Researcher: The target is ribosomal-protein-alanine acetyltransferase from Bacteroides, possibly just one domain of it.

Target sequence: MLHIEKVEKSSEFILESVSKLISQLTSGDVYFTKSDFDNIISSECSNLYLLYNDDIIVGMFTLAHYITPTGKKYWLEDVVISEDMRGQSLGKRMVEEAIRIVSKDGKSKLMLTSKPSRIVANKLYQSVGFQKKETNVYKMDFDK

Starting minibinder: SKLEEAKRRLKKAEKLAKKIKDKKVKKLLLQMVKLAKNPLAPGAAKKSDKLEDKVEALARKMKDKKAKMKVSFVAHQVAQNFVVIAKELKKQ

The predicted pose of the binder on its target:
């Protein structure tokens, strides 16, 4: 049976499964360490959610949030589905759960970014109520 | 409620633990379950962490990958729901 669960404690089981999913997202350029995992668990502002098919992790997403003078803001990050499970509408289920979680926390905004080339994902986001926002995203990397 | 959901997940993990064939692992998992049912008892968190470490050490030695994965999943489910139950009880 499919269910979505917030990660509340670190473990080798989760670390191994999440690392496998990350390798799909970044082509193996990012390493998810126990220290990174512990930092997520100790954070009140970064929440990792896993999609289980029975006892197997088949997807994940992160909800991050923060408050600024202009309000409370949520971000949906790192939406990944196991390659073995693609084509079963699992992306929609995870996005709908993320929306449900945020909607229960009162007035806020839920944001995400998506490459224009992700046609299917972009149609999904709009179909569940996201509005395309015309803005630029600027990045600066700090590598040490 | 989060408390009732965590108790249901703990009960499911207990049923899975009872099906584990390795007698040492099964015993350790059921001890963890007992601790999770009273997680605010003095020292329960440290005892649970030590038991989890023992279970994971035994799981690393297992050659059957499916059995290893099931043991690790059950250990995680018990440990995670210990944390959730403890947090929710403290709010009361």
């Amino acid at each position: 049976m499919l269910h979505i669960e917030k990660v509340e404690k670190s473990s080798e089981f989760i670390l191994e499964s999440v690392s496998k999913l990350i390798s799909q997202l970044t082509s193996g350029d990012v390493y998810f360490t126990k220290s990174d995992f512990d930092n997520i668990i100790s954070s009140e502002c970064s929440n990792l959610y896993l999609l289980y098919n029975d006892d197997i992790i088949v997807g994940m997403f992160t909800l991050a949030h923060y408050i600024t003078p202009t309000g409370k803001k949520y971000w949906l990050e790192d939406v990944v589905i196991s390659e073995d499970m693609r084509g079963q509408s699992l992306g929609k289920r995870m996005v709908e759960e993320a929306i449900r979680i945020v909607s229960k926390d009162g007035k806020s905004k839920l944001m995400l970014t998506s490459k224009p080339s992700r046609i299917v994902a972009n149609k999904l986001y709009q179909s569940v109520g996201f509005q395309k926002k015309e803005t630029n995203v600027y990045k600066m990397d700090f590598d040490k | 409620s989060k408390l009732e959901e965590a108790k249901r997940r703990l009960k499911k993990a207990e049923k899975l633990a009872k099906k584990i064939k390795d007698k040492k692992v099964k015993k350790l998992l059921l001890q963890m379950v007992k601790l999770a049912k009273n997680p605010l008892a003095p020292g329960a968190a440290k005892k649970s962490d030590k038991l989890e470490d023992k279970v994971e050490a035994l799981a690393r030695k297992m050659k059957d990958k499916k059995a290893k994965m099931k043991v690790s999943f059950v250990a995680h489910q018990v440990a995670q729901n210990f944390v959730v139950i403890a947090k929710e009880l403290k709010k009361q």

Modeller: All structures and binding outcomes here are computed predictions, not measurements.

Researcher: The first trial is F73Y. The binder's F73, on helix 4, rests against the target's F13, Y52 and D55. Does predicted binding drop?

Modeller: No, it holds steady. Tyrosine touches the same residues, and its hydroxyl seems to add nothing. The starting design remains the parent, the design each substitution is made in and compared with.

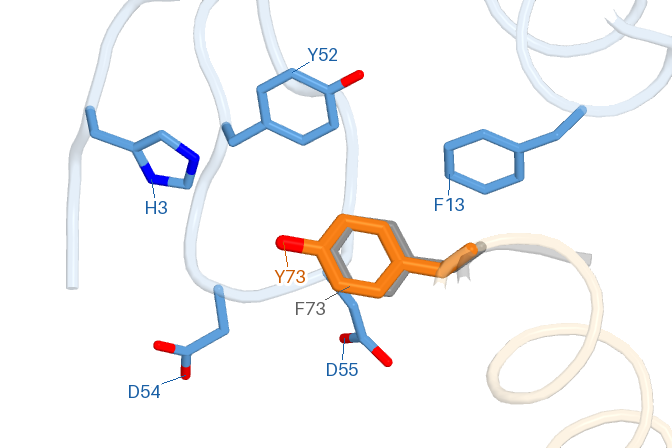
F73Y beside the target's F13, Y52 and D55, with the old side chain gray, the new one orange and target residues blue. Dashes in these pictures mark polar contacts in a single prediction; the text counts only contacts that most of the models share.

Researcher: H76, also on helix 4, hydrogen-bonds to the target's S11 and lies against S11, F13 and I14. With H76K, would predicted binding get stronger?

Modeller: No, it would weaken sharply, and the variant has no reliable placement on the target. A flexible, charged lysine probably cannot replace a ring that both hydrogen-bonds and fits against hydrophobic groups. H76 stays.

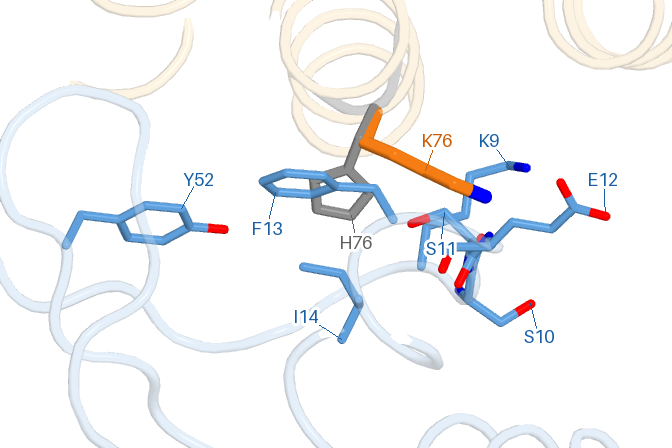
H76K overlaid on the parent's pose, near the target's S11, F13 and I14.

Researcher: S72, on the same helix, touches the target's F13. Does S72M give better predicted affinity than the parent has?

Modeller: Yes, better affinity. Methionine reaches E12 as well as F13, and the binder's E56 gains a hydrogen bond to the E12 backbone. The larger nonpolar side chain likely covers surface that serine leaves open. This becomes the parent.

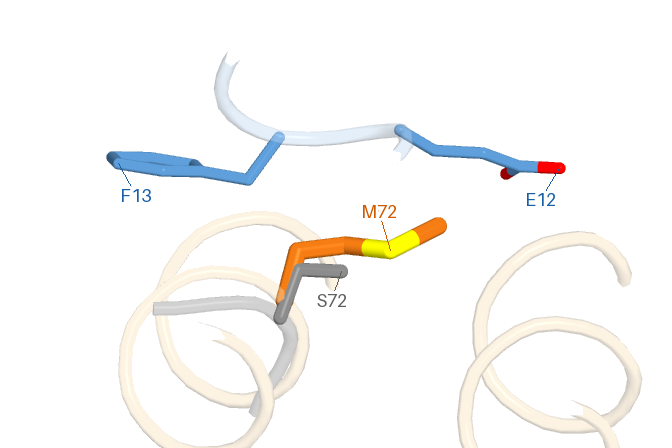
S72M with the target's E12 and F13.

Researcher: M69, a turn earlier on helix 4, also leans on the target's F13. Is M69K expected to bind less well than the parent?

Modeller: Yes, much less well, with no convincing bound arrangement. Lysine is similar in length, so the likely problem is its charge beside the hydrophobic F13 ring. M69 is kept.

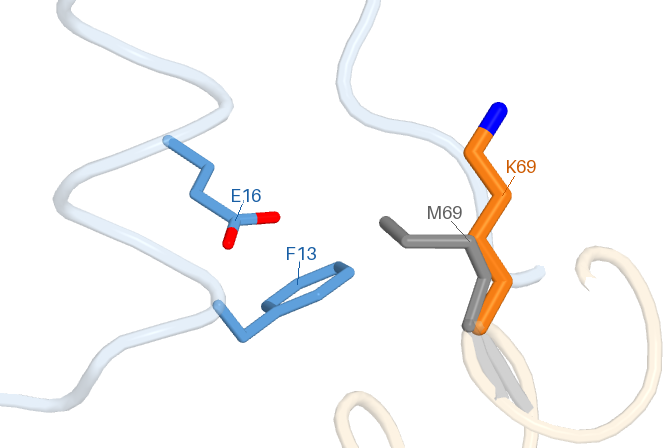
M69K overlaid on the parent's pose, near the target's F13 and E16.

Researcher: Q80, on helix 4, hydrogen-bonds to the target's E5 and the backbone of K6, E8 and K9, and touches V7 and E8. Does predicted binding drop with Q80K?

Modeller: Yes, steeply. Lysine forms a salt bridge with E5 and still touches E8, but the backbone bonds vanish. Glutamine's amide both donates and accepts hydrogen bonds, while lysine only donates, which may explain the loss. Q80 stays.

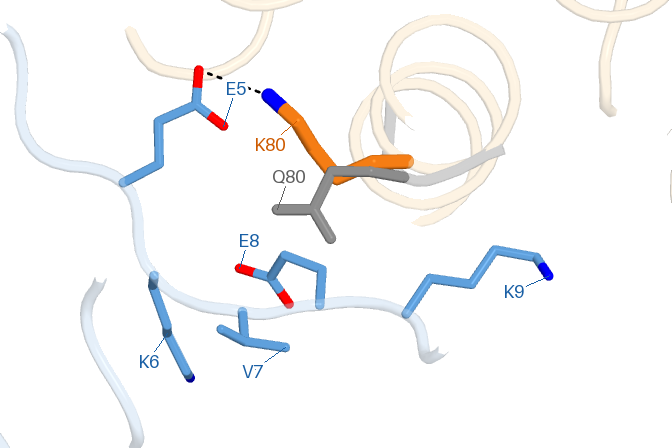
Q80K beside the target's E5 through K9.

Researcher: R9, on the binder's helix 1, lies against the target's E5 and forms a salt bridge with it. Would R9M strengthen modelled binding?

Modeller: No, it would stay about the same. Methionine only grazes H3 and E5, so the salt bridge appears dispensable. The parent is unchanged.

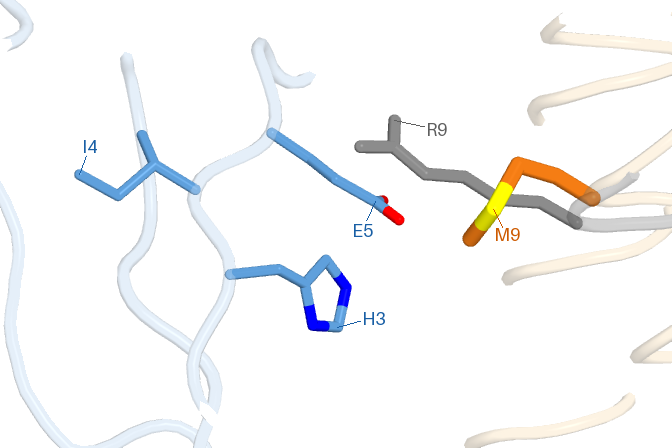
R9M near the target's H3, I4 and E5.

Researcher: Back to F73 and its contacts with the target's F13, Y52 and D55. Does F73K improve predicted affinity?

Modeller: No, it is about equal. Lysine keeps F13 and D55 but loses Y52. Elsewhere, the binder's R9 stops resting on E5, and its K87 nears the target's like-charged K6. Lysine's long hydrocarbon stem may stand in for the ring. The parent keeps F73.

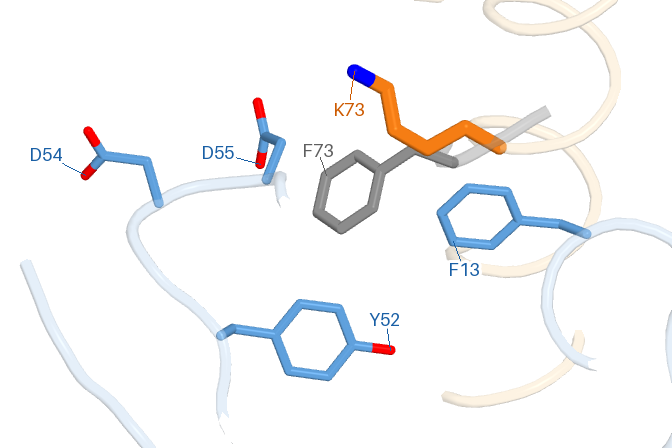
F73K with the target's F13, Y52 and D55.

Researcher: A79, on helix 4, sits against the target's K9. Would A79N be predicted to bind less well?

Modeller: Yes, far less well. Asparagine still touches K9, but the binder's E52 loses its salt bridge to that lysine, and its E56 no longer rests on E12. Extra bulk in a tight spot probably disturbs these neighbours. Alanine stays.

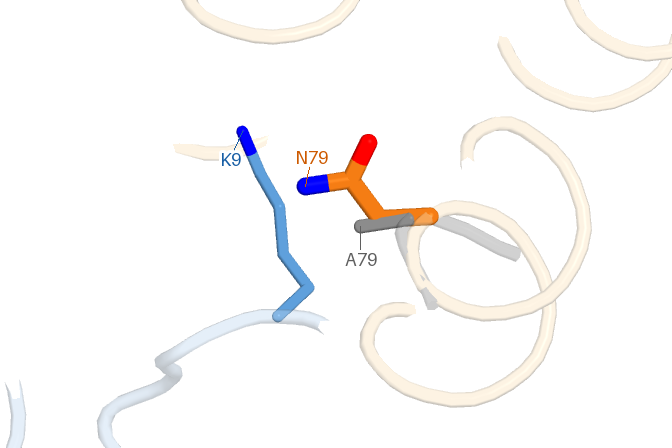
A79N beside the target's K9.

Researcher: Now Q80F, replacing the glutamine that bonds to the target's E5 and the nearby loop backbone. Does computed binding drop?

Modeller: Yes, heavily, and no dependable pose emerges. Phenylalanine is bulky and cannot make those hydrogen bonds. Together with lysine's result, this suggests the loop needs the amide, so Q80 remains.

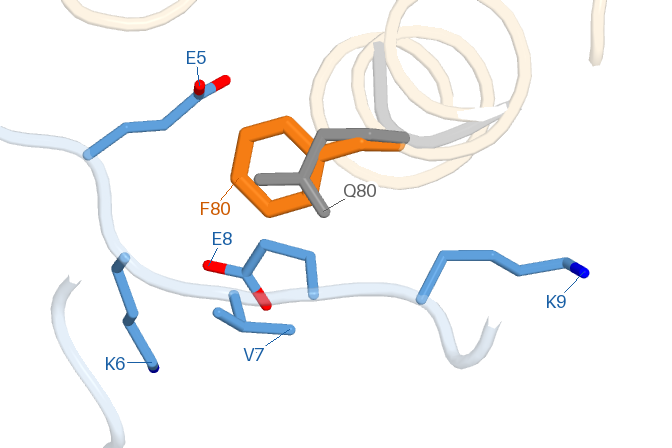
Q80F overlaid on the parent's pose, beside the target's E5 through K9.

Researcher: If F73S replaced the ring lying on the target's F13, Y52 and D55, would predicted binding get stronger?

Modeller: No, it would weaken instead. Serine touches only F13, and the binder's E56 stops resting on E12. Since tyrosine and lysine are tolerated, length seems to matter more than aromaticity here. F73 is retained.

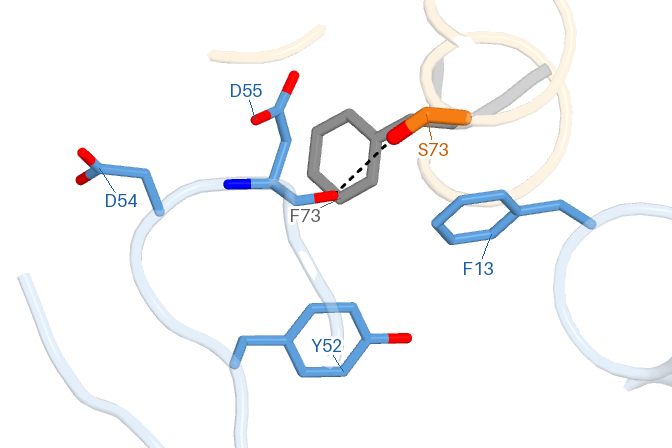
F73S near the target's F13, Y52 and D55.

Researcher: R9E reverses the charge of the binder arginine paired with the target's E5. Does it give better predicted affinity?

Modeller: No, much poorer affinity. Glutamate makes no lasting contact with the target. Neutral methionine is tolerated, so repulsion from E5 is a likelier cause than the missing salt bridge. R9 stays.

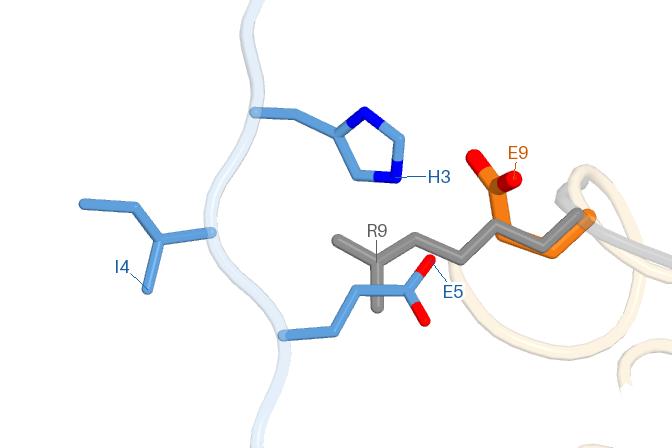
R9E near the target's H3, I4 and E5.

Researcher: R60, on helix 3, forms a salt bridge with the target's E12. Is R60Y expected to bind less well than the parent?

Modeller: Yes, less well. Tyrosine only brushes E12 and E16, and the binder's Q80 loses contact with V7. An uncharged ring seems a poor exchange for the charge pair, so R60 is kept.

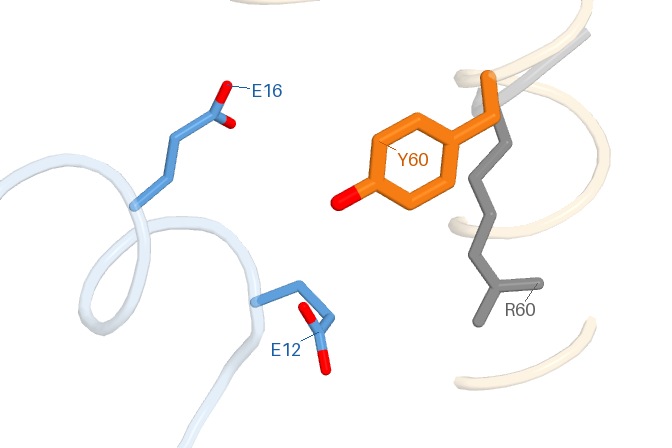
R60Y with the target's E12 and E16.

Researcher: E56, also on helix 3, rests on the target's E12 and hydrogen-bonds to its backbone, though both are negative. Does predicted binding drop with E56H?

Modeller: Yes, it drops. Histidine hardly reaches E12 and loses that bond, while the binder's Q80 loses its bond to the K9 backbone. Glutamate's contacts apparently outweigh the repulsion, and it stays.

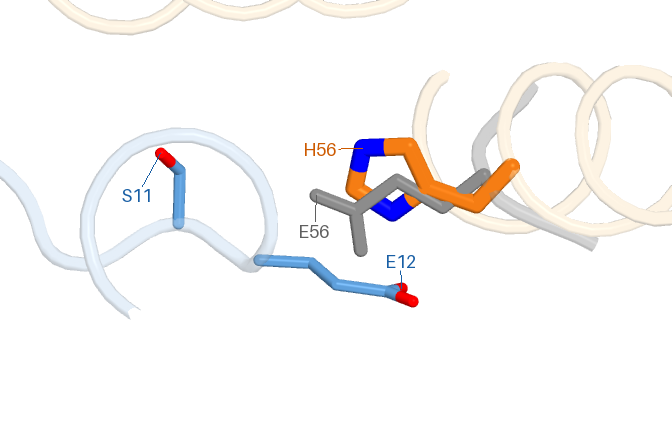
E56H beside the target's S11 and E12.

Researcher: The parent's M72 lies against the target's E12 and F13. Would M72L strengthen modelled binding?

Modeller: Yes, greatly. Leucine touches the same residues, and the binder's K68 gains a salt bridge with the target's E16, although R9 no longer rests on E5. The branched, less flexible leucine may seat more snugly, but the contacts only partly explain so large a gain. This is the new parent.

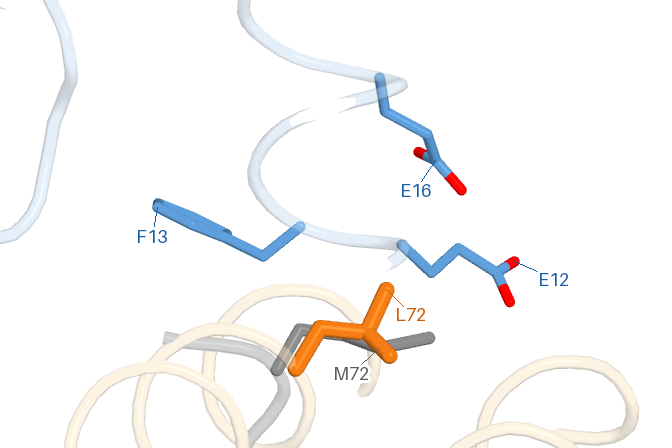
M72L with the target's E12, F13 and E16.

Researcher: Does L72Y, replacing that leucine on the target's E12 and F13, give better predicted affinity?

Modeller: No, about equal affinity. Tyrosine keeps those contacts and extends to E16, but the binder's K68 loses its salt bridge and R60 stops lying against E12. The gains and losses may cancel. Leucine stays.

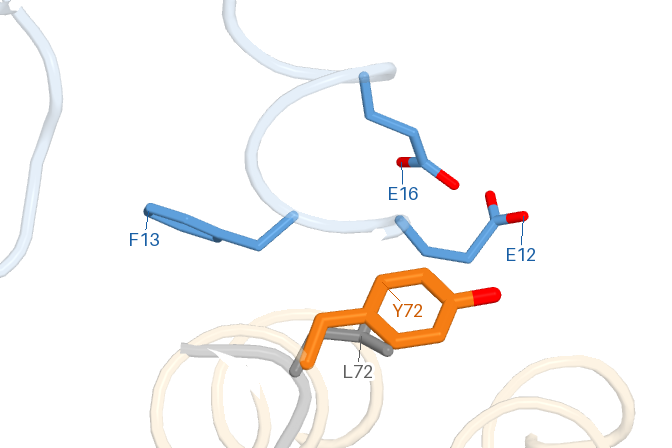
L72Y with the target's E12, F13 and E16.

Researcher: And L72V, at the same spot against the target's E12 and F13? Would it be predicted to bind less well?

Modeller: Yes, far less well. Valine touches only F13, and the binder's K68 loses its bridge to E16, though R9 settles back on E5. Like serine, valine seems too short to reach E12, and it also suits helices less well than leucine. L72 is kept.

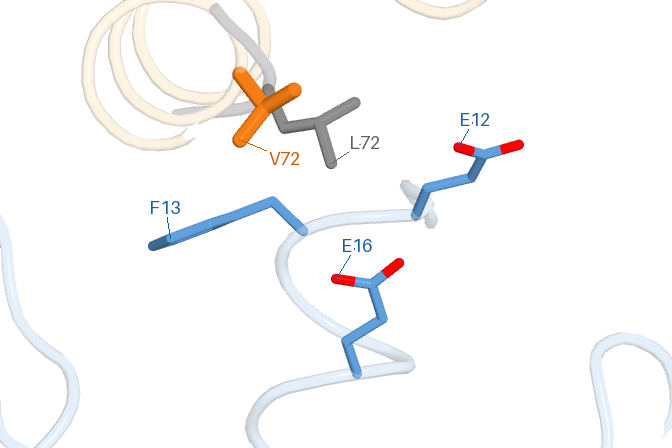
L72V with the target's E12, F13 and E16.

Researcher: Which design is best overall?

Modeller: The one carrying S72L, reached by way of methionine. That is its only difference from the start, yet it is predicted to bind far better, with a confidently modelled interface.

Final sequence: SKLEEAKRRLKKAEKLAKKIKDKKVKKLLLQMVKLAKNPLAPGAAKKSDKLEDKVEALARKMKDKKAKMKVLFVAHQVAQNFVVIAKELKKQ

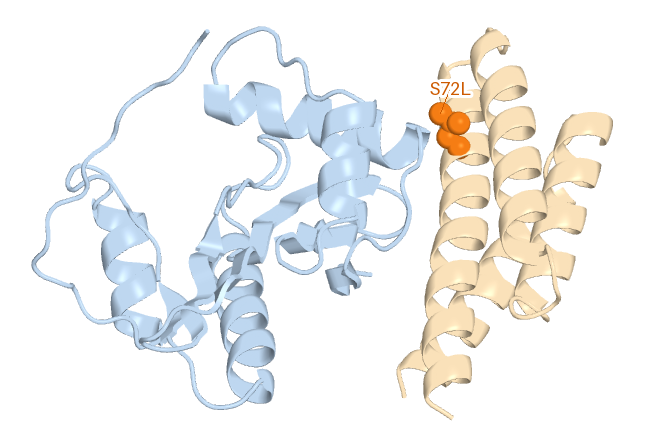
The whole final complex, with the target pale blue, the binder pale orange and the changed side chain, L72, as orange spheres.

Researcher: What does this target want from a binder?

Modeller: The predictions favor a helix that surrounds the target's F13 with mostly nonpolar side chains and hydrogen-bonds to the loop before it. On the binder, that means methionine rather than lysine at 69, and leucine or tyrosine at 72, where methionine does less well and short residues fare poorly. Position 73 accepts phenylalanine, tyrosine or lysine, but serine costs predicted affinity. H76 and Q80 appear to anchor the loop, with a small alanine at 79 against the target's K9.

Around that core, the predictions favor keeping the binder's E56 and R60 against the target's E12. Its D49 and E52 pair with the target's K9, K68 with E16 and K87 with E8, though no trial tests those binder positions directly. The changes to avoid are lysine at 69 or 76, extra bulk at 79, loss of the amide at 80, and a negative charge at binder position 9, facing the target's E5.